Researcher: The target is bacterial large ribosomal subunit protein uL23: MKNMYSVLQGPCLTEKANLQQEMGNKVVFKVHPDANKIEIRKAVESMFKVKVRDVKTVSMPGKQKRVGKHFGRTQDWKKAYVTLAEGEINFVDEL

The starting nanobody, numbered sequentially along its chain, is: ELQLVESGGGLVQAGGSLTVSCAASGFTLEDANVGWSRQAPGKERELVAAIIFKDYIKYADTVKGRFTISRDNAKNTLYLQMNSLKPEDTAMYYCAKLDYDGGKLLAYWGQGTQVTVSG

Structure prediction before any mutation:
């Protein structure tokens, strides 16, 4: 069984603001770059006890970054646009 | 069996610091959404800090910059470091395990530890 925390890495805060303008049934997550749509659906449904209608993904390359005297690269990541069959997810950051 | 045991509360002067602890059993803190709630006399309980998705940390605006949530996975213990304490922070502080049902956040909490800020 895939660990939900190996798939879902957190909400995408910028996309959350955009979703508040559109509709409450869409949620955007940062996910592991190797996660596929089936794994993402299962993780969201398991963690939040909801039904998912659709998952769309966009792969995002890491960016080069200076850390002190050294150059590094941020980790690649994947953005998942999740549409719920009904309702919404209330994150703790909306407290 | 799930248990959350808070400790470390007490009396502290305004401007001071205090750390409260929560020993968890029956589940692994690292694998769960967890946090701290507080309830002042005559007021509703509020969630003040949480760790979700293993590493995503969120604070209530009223404590942001002053409180720090952390965990020690080897000890299965959750912490809340509270700095620059104000009389308004006086409350019973509860450790919480956070679950979702139908997209709504639910909390399971312990007995709490009293924090009193004087001055």
């Amino acid at each position: 069984m895939k660990n939900m925390y190996s798939v879902l890495q957190g909400p995408c805060l910028t996309e959350k603001a955009n979703l508040q303008q559109e509709m409450g049934n869409k949620v955007v997550f940062k996910v592991h770059p190797d996660a596929n749509k089936i794994e993402i659906r299962k993780a969201v449904e398991s963690m939040f006890k909801v039904k998912v209608r659709d998952v769309k993904t966009v792969s995002m390359p890491g960016k080069q970054k200076r850390v002190g005297k050294h150059f590094g690269r941020t980790q690649d990541w994947k953005k998942a646009y999740v549409t719920l069959a009904e309702g919404e997810i209330n994150f703790v950051d909306e407290l | 069996e799930l248990q959350l045991v808070e400790s470390g509360g007490g009396l502290v002067q305004a401007g001071g610091s205090l750390t409260v602890s929560c020993a968890a059993s029956g589940f692994t803190l690292e694998d769960a959404n967890v946090g701290w709630s507080r309830q002042a006399p005559g007021k509703e309980r509020e969630l003040v800090a949480a760790i979700i998705f293993k590493d995503y940390i969120k604070y209530a605006d009223t404590v942001k910059g002053r409180f720090t949530i952390s965990r020690d996975n080897a000890k299965n213990t959750l912490y809340l470091q509270m700095n620059s304490l104000k009389p308004e922070d006086t409350a019973m502080y509860y450790c919480a395990k956070l679950d979702y049902d139908g997209g709504k956040l639910l909390a399971y909490w312990g007995q709490g530890t009293q924090v009193t800020v004087s001055g």

Modeller: All structures and binding outcomes here are computed predictions, not measurements.

Researcher: Would you expect Y56->W, in the binder's CDR2, to destabilise the complex?

Modeller: No, predicted stability stays about the same. Binder Y56 rests against target P11, and the larger tryptophan also reaches target V92, without evident benefit. The template, meaning the best design so far, remains the starting sequence.

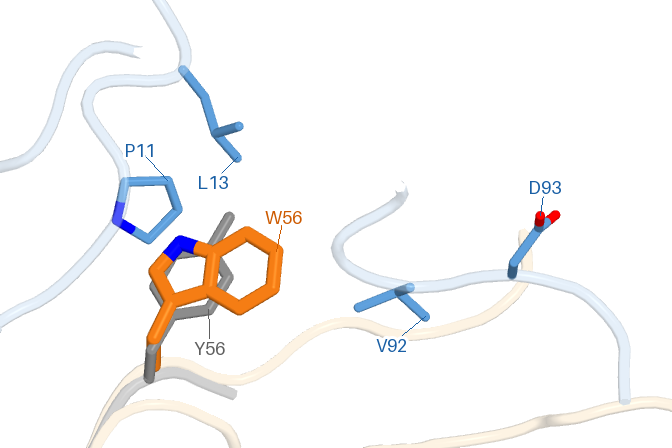
Y56->W near target P11, L13, V92 and D93, with the old side chain gray, the new one orange and target residues blue. Here and below, any dashes link polar atoms that lie close in one sampled model; the text goes by what most predictions agree on, which may be fewer bonds.

Researcher: Suppose A50->V is introduced into CDR2. What happens to binding?

Modeller: Little change is predicted. Alanine touches target V92, whereas valine finds no lasting partner, and binder I52 also loses V92. Those contacts may therefore matter little. The template keeps A50.

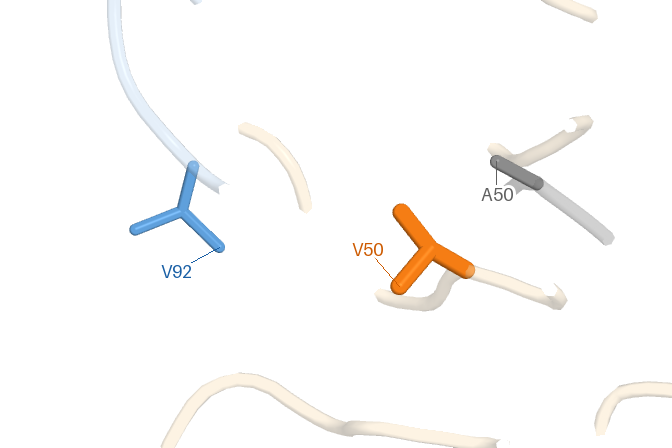
A50->V beside target V92.

Researcher: Compared with the template, does Y100->V in CDR3 improve binding?

Modeller: No, predicted binding declines, so Y100 stays. The tyrosine lies against target F48, while the valine design has no reliable placement on the target. A short, branched side chain probably cannot replace that aromatic contact.

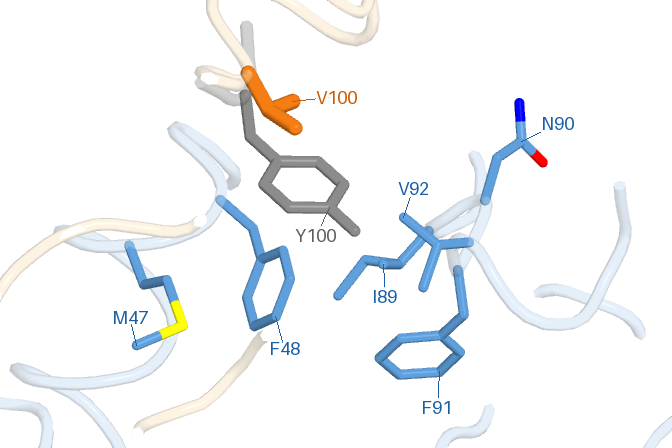
Y100->V laid onto the earlier design's pose, near target M47, F48 and F91.

Researcher: What happens to affinity with D31->Y in CDR1?

Modeller: Predicted affinity holds steady. A backbone hydrogen bond from binder D31 to target Y5 gives way to packing against the same residue, apparently an even trade. The template keeps D31.

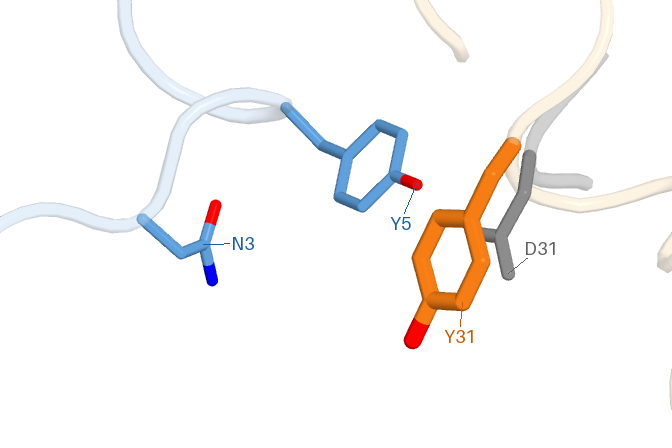
D31->Y near target N3 and Y5.

Researcher: Would you expect I52->R in CDR2 to destabilise the complex?

Modeller: No, the complex is predicted to be more stable, and R52 enters the template. Isoleucine contacts target V92, whereas arginine only grazes target F91, and binder K58 loses its V92 contact. These changes don't explain the gain.

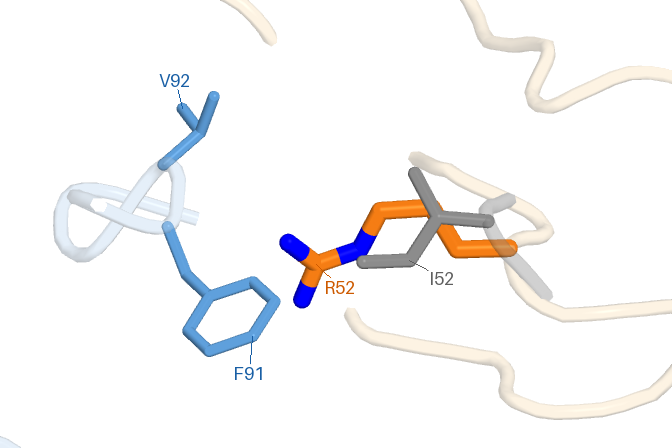
I52->R near target F91 and V92.

Researcher: Suppose Y56->W is made with R52 present. How does binding respond?

Modeller: Modelled binding hardly changes. Tryptophan keeps tyrosine's contact with target P11 and adds target L13, but the extra nonpolar contact brings no clear advantage here. Y56 stays.

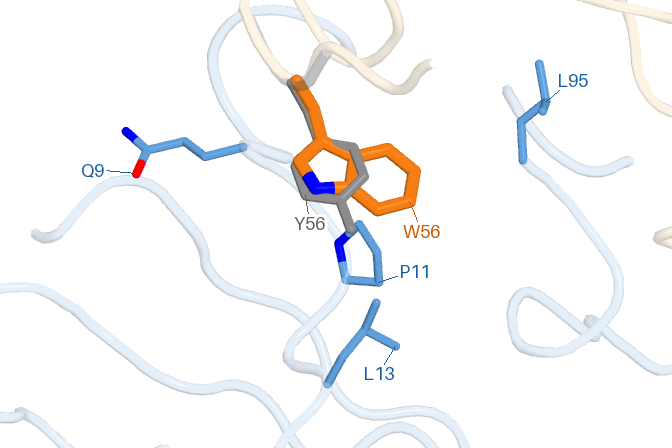
Y56->W near target Q9, P11, L13 and L95.

Researcher: Does the design with F53->M in CDR2 bind better than the template?

Modeller: Yes, predicted binding improves, and M53 is carried forward. Methionine retains target L8, G10, F29, M47 and F91 while giving up Q9, P11 and F48. Binder D31 gains a hydrogen bond to target N3, and binder K54 now pairs backbones with target L8 and leans on Q9. A flexible chain may fit this hydrophobic patch better than a rigid ring, letting its neighbours settle.

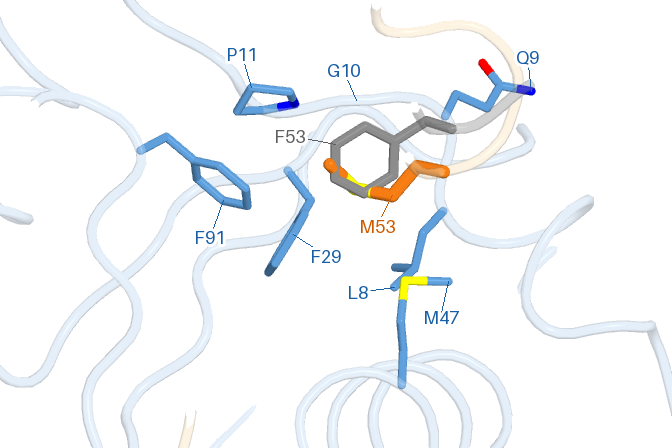
F53->M among target L8, G10, F29, M47 and F91.

Researcher: What happens to affinity when Y56->F in CDR2 accompanies D101->R in CDR3?

Modeller: Predicted affinity falls sharply, and neither is kept. In the template, Y56 contacts target P11 and L13, while binder D101 skims target F48 and K49. The new design has no dependable bound arrangement. Losing the hydroxyl or placing positive charge near K49 could hurt, but their effects cannot be separated.

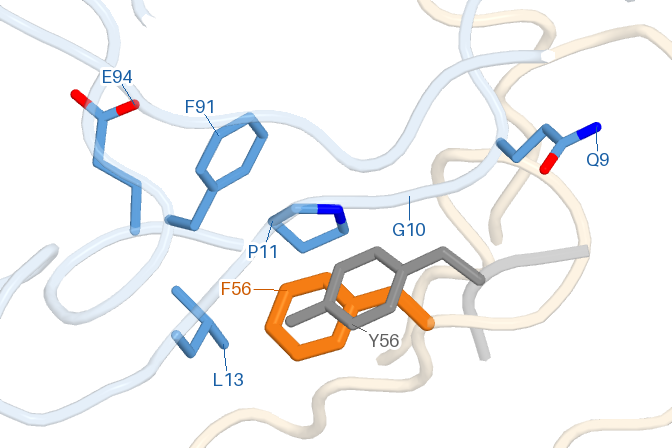
Y56->F near target G10, P11, L13 and F91.

Researcher: Would you expect Y56->W together with G102->R in CDR3 to destabilise the complex?

Modeller: No, predicted stability rises, and both join the template. Tryptophan keeps target P11 and L13 and adds G10 and F91, plausibly because its broader ring covers more nonpolar surface. At binder position 102, backbone hydrogen bonds shift from target K49 and E88 to F48 and K49. This design alone cannot apportion the credit.

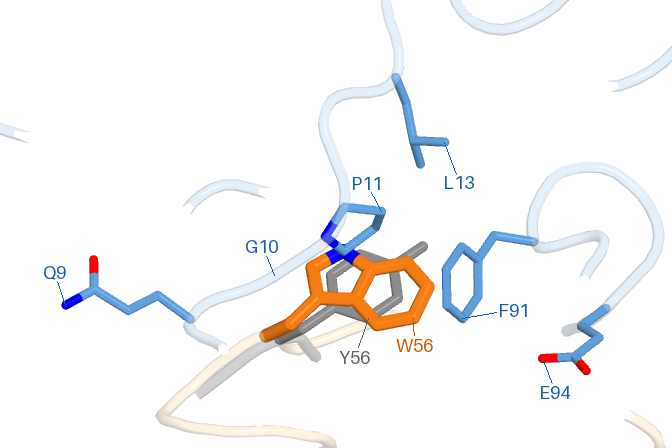
Y56->W near target G10, P11, L13 and F91.

Researcher: Suppose K54->Y in CDR2 and Y100->G in CDR3 are introduced. What happens to binding?

Modeller: It is predicted to weaken greatly, so the template stands. Binder K54 bonds to the backbone of target Y5 and L8 and touches Q9, while binder Y100 covers target M47 and F48. No trustworthy complex emerges with the replacements. Glycine removes the ring and may loosen CDR3, though K54->Y could also contribute.

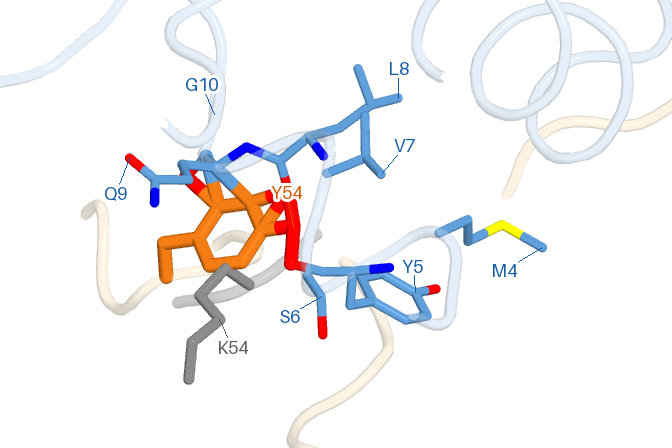
K54->Y near target Y5, L8 and Q9.

Researcher: Against the template, does the CDR2 pair R52->F and M53->Q improve binding?

Modeller: No, predicted binding declines steeply, and both are dropped. In the template, R52 forms a salt bridge with target E94, and M53 sits among target L8, F29, M47, F48 and F91. The new design's placement is uncertain. Removing the charge and putting a polar amide into a hydrophobic patch are both plausible causes.

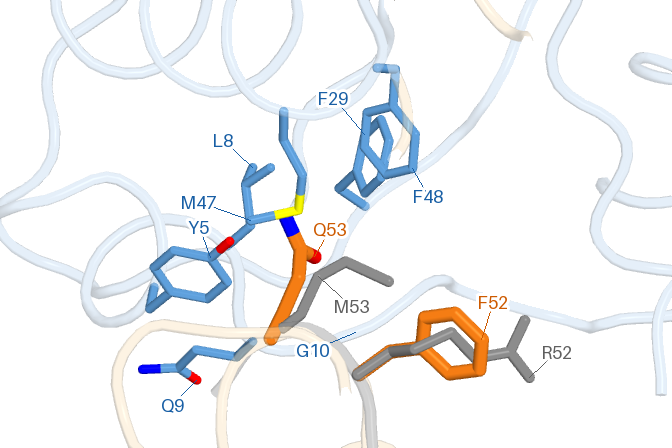
R52->F and M53->Q laid onto the earlier design's pose, near target L8, F29, M47 and F48.

Researcher: What happens to affinity with Y100->A and D101->S in CDR3?

Modeller: Computed affinity drops heavily, so neither is adopted. Binder Y100 lies against target M47 and F48, whereas binder D101 only brushes F48 and K49. The replacements leave no convincing binding geometry. Losing the tyrosine would fit the valine result, but serine's share is unknown.

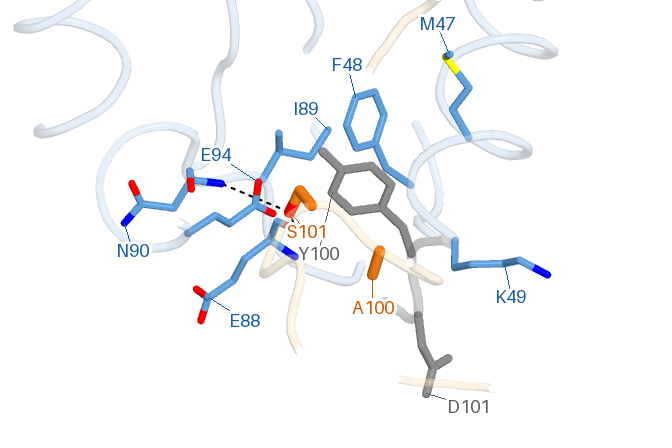
Y100->A and D101->S near target M47, F48 and K49.

Researcher: Would you expect Y100->F alone to destabilise the complex?

Modeller: Yes, a large loss of stability is predicted, and Y100 stays. Phenylalanine retains the ring that meets target M47 and F48, yet the design cannot be placed reliably. This suggests the hydroxyl matters, although tyrosine's contacts show no hydrogen bond to explain why.

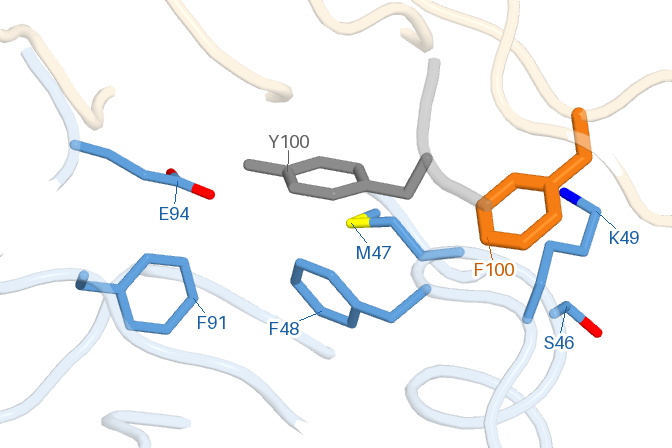
Y100->F laid onto the earlier design's pose, near target S46, M47 and F48.

Researcher: Suppose G103->M is introduced into CDR3. How does binding change?

Modeller: It is expected to weaken severely, so G103 remains. The glycine hydrogen-bonds backbone to backbone with target F48, and with methionine the binding arrangement is unresolved. This close approach may require glycine's small size or unusual backbone freedom.

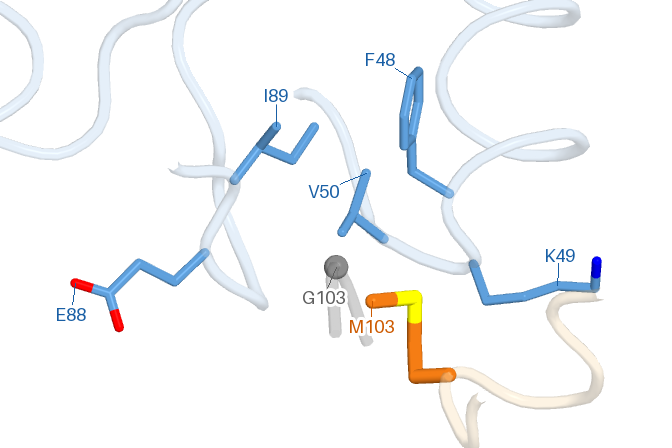
G103->M laid onto the earlier design's pose, near target F48, K49 and E88.

Researcher: Does combining Y59->F in CDR2 with L106->I and A107->Q in CDR3 improve on the template?

Modeller: Yes, predicted binding improves, and all are carried forward. Binder position 59 only grazes target L95 before and after, and positions 106 and 107 make no persistent target contact either way. Binder R52 even loses its salt bridge to target E94. The contacts don't explain the gain, and no single replacement can claim it.

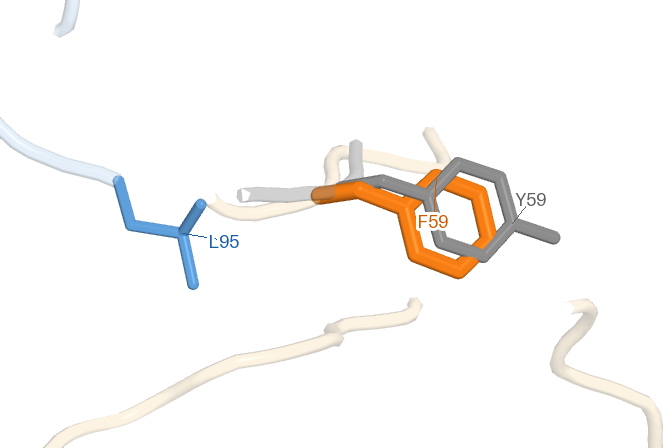
Y59->F beside target L95.

Researcher: What happens to affinity with the CDR2 reversal W56->Y?

Modeller: Predicted affinity falls, so W56 stays. Tyrosine holds target G10 and P11 but loses L13 and F91. Tryptophan's wider reach appears useful in this template. Since it was neutral earlier, when it did not engage F91, its value probably depends on the surrounding binder residues.

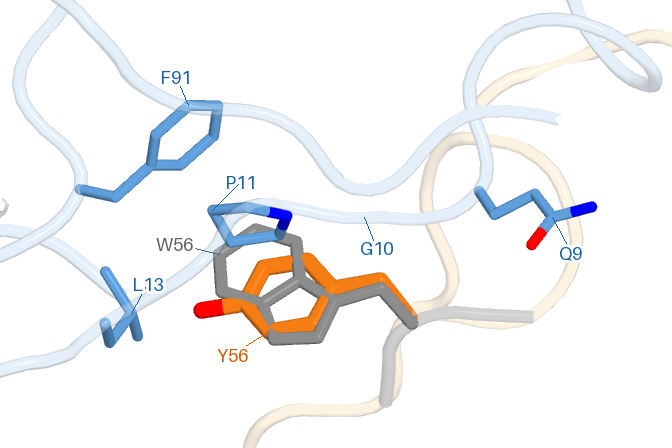
W56->Y near target G10, P11, L13 and F91.

Researcher: Would you expect Y100->S in CDR3 to destabilise the complex?

Modeller: Yes, the modelled complex is far less stable, and Y100 is retained. Serine touches target F48 but loses M47. Binder M53 also loses F48, and binder K58 loses hydrogen bonds to the backbone of target F91 and E94. Binder R102 gains packing with target G87, and binder G103 a backbone bond to target E88, apparently without compensating. A hydroxyl without the ring seems insufficient.

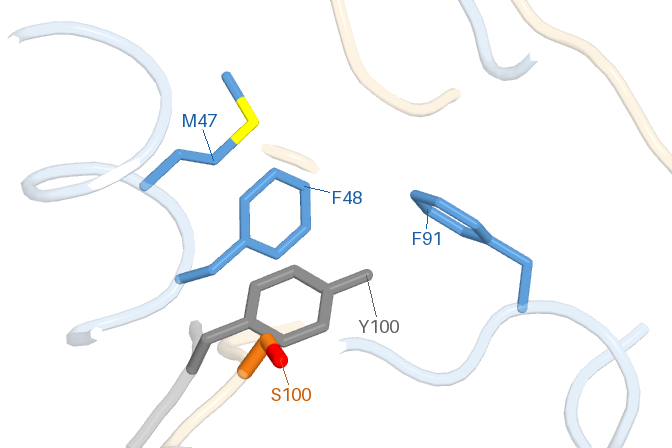
Y100->S near target M47, F48 and F91.

Researcher: Which design is best overall?

Modeller: The one carrying I52->R, F53->M, Y56->W, Y59->F, G102->R, L106->I and A107->Q. It is predicted to bind far better than the start, with a confidently modelled interface: ELQLVESGGGLVQAGGSLTVSCAASGFTLEDANVGWSRQAPGKERELVAAIRMKDWIKFADTVKGRFTISRDNAKNTLYLQMNSLKPEDTAMYYCAKLDYDRGKLIQYWGQGTQVTVSG

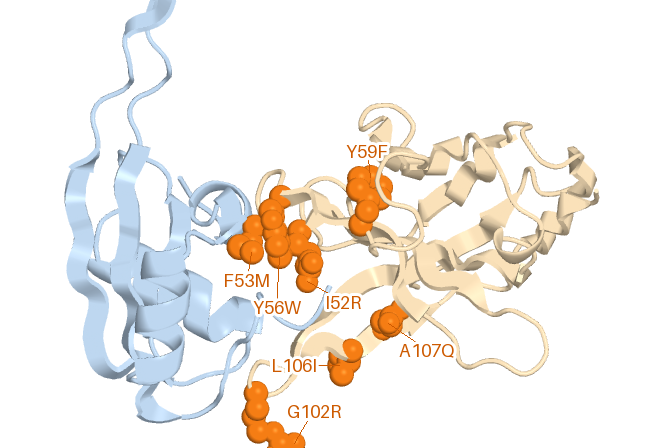
The whole final complex, with the target pale blue, the binder pale orange and side chains that differ from the start as orange spheres.

Researcher: What does this target want from a binder?

Modeller: The predictions favor hydrophobic packing bordered by backbone hydrogen bonds. In CDR2, that means flexible, nonpolar methionine at 53 against target L8, F29, M47, F48 and F91, with a broad tryptophan at 56 spanning target G10, P11, L13 and F91. Binder K54 pairs backbones with target L8, while the long, basic R52 and K58 hydrogen-bond to the backbone of the target's C-terminal stretch.

In CDR3, they favor tyrosine at 100 against target M47 and F48, and glycine at 103 bonding to F48's backbone. Position 102 accommodates arginine while bonding to the backbone of target K49. The predictions argue against replacing binder Y100, even with phenylalanine, or adding bulk at 103. Less certainly, because the replacements come in pairs, they also discourage a polar residue at 53 and positive charge at 101.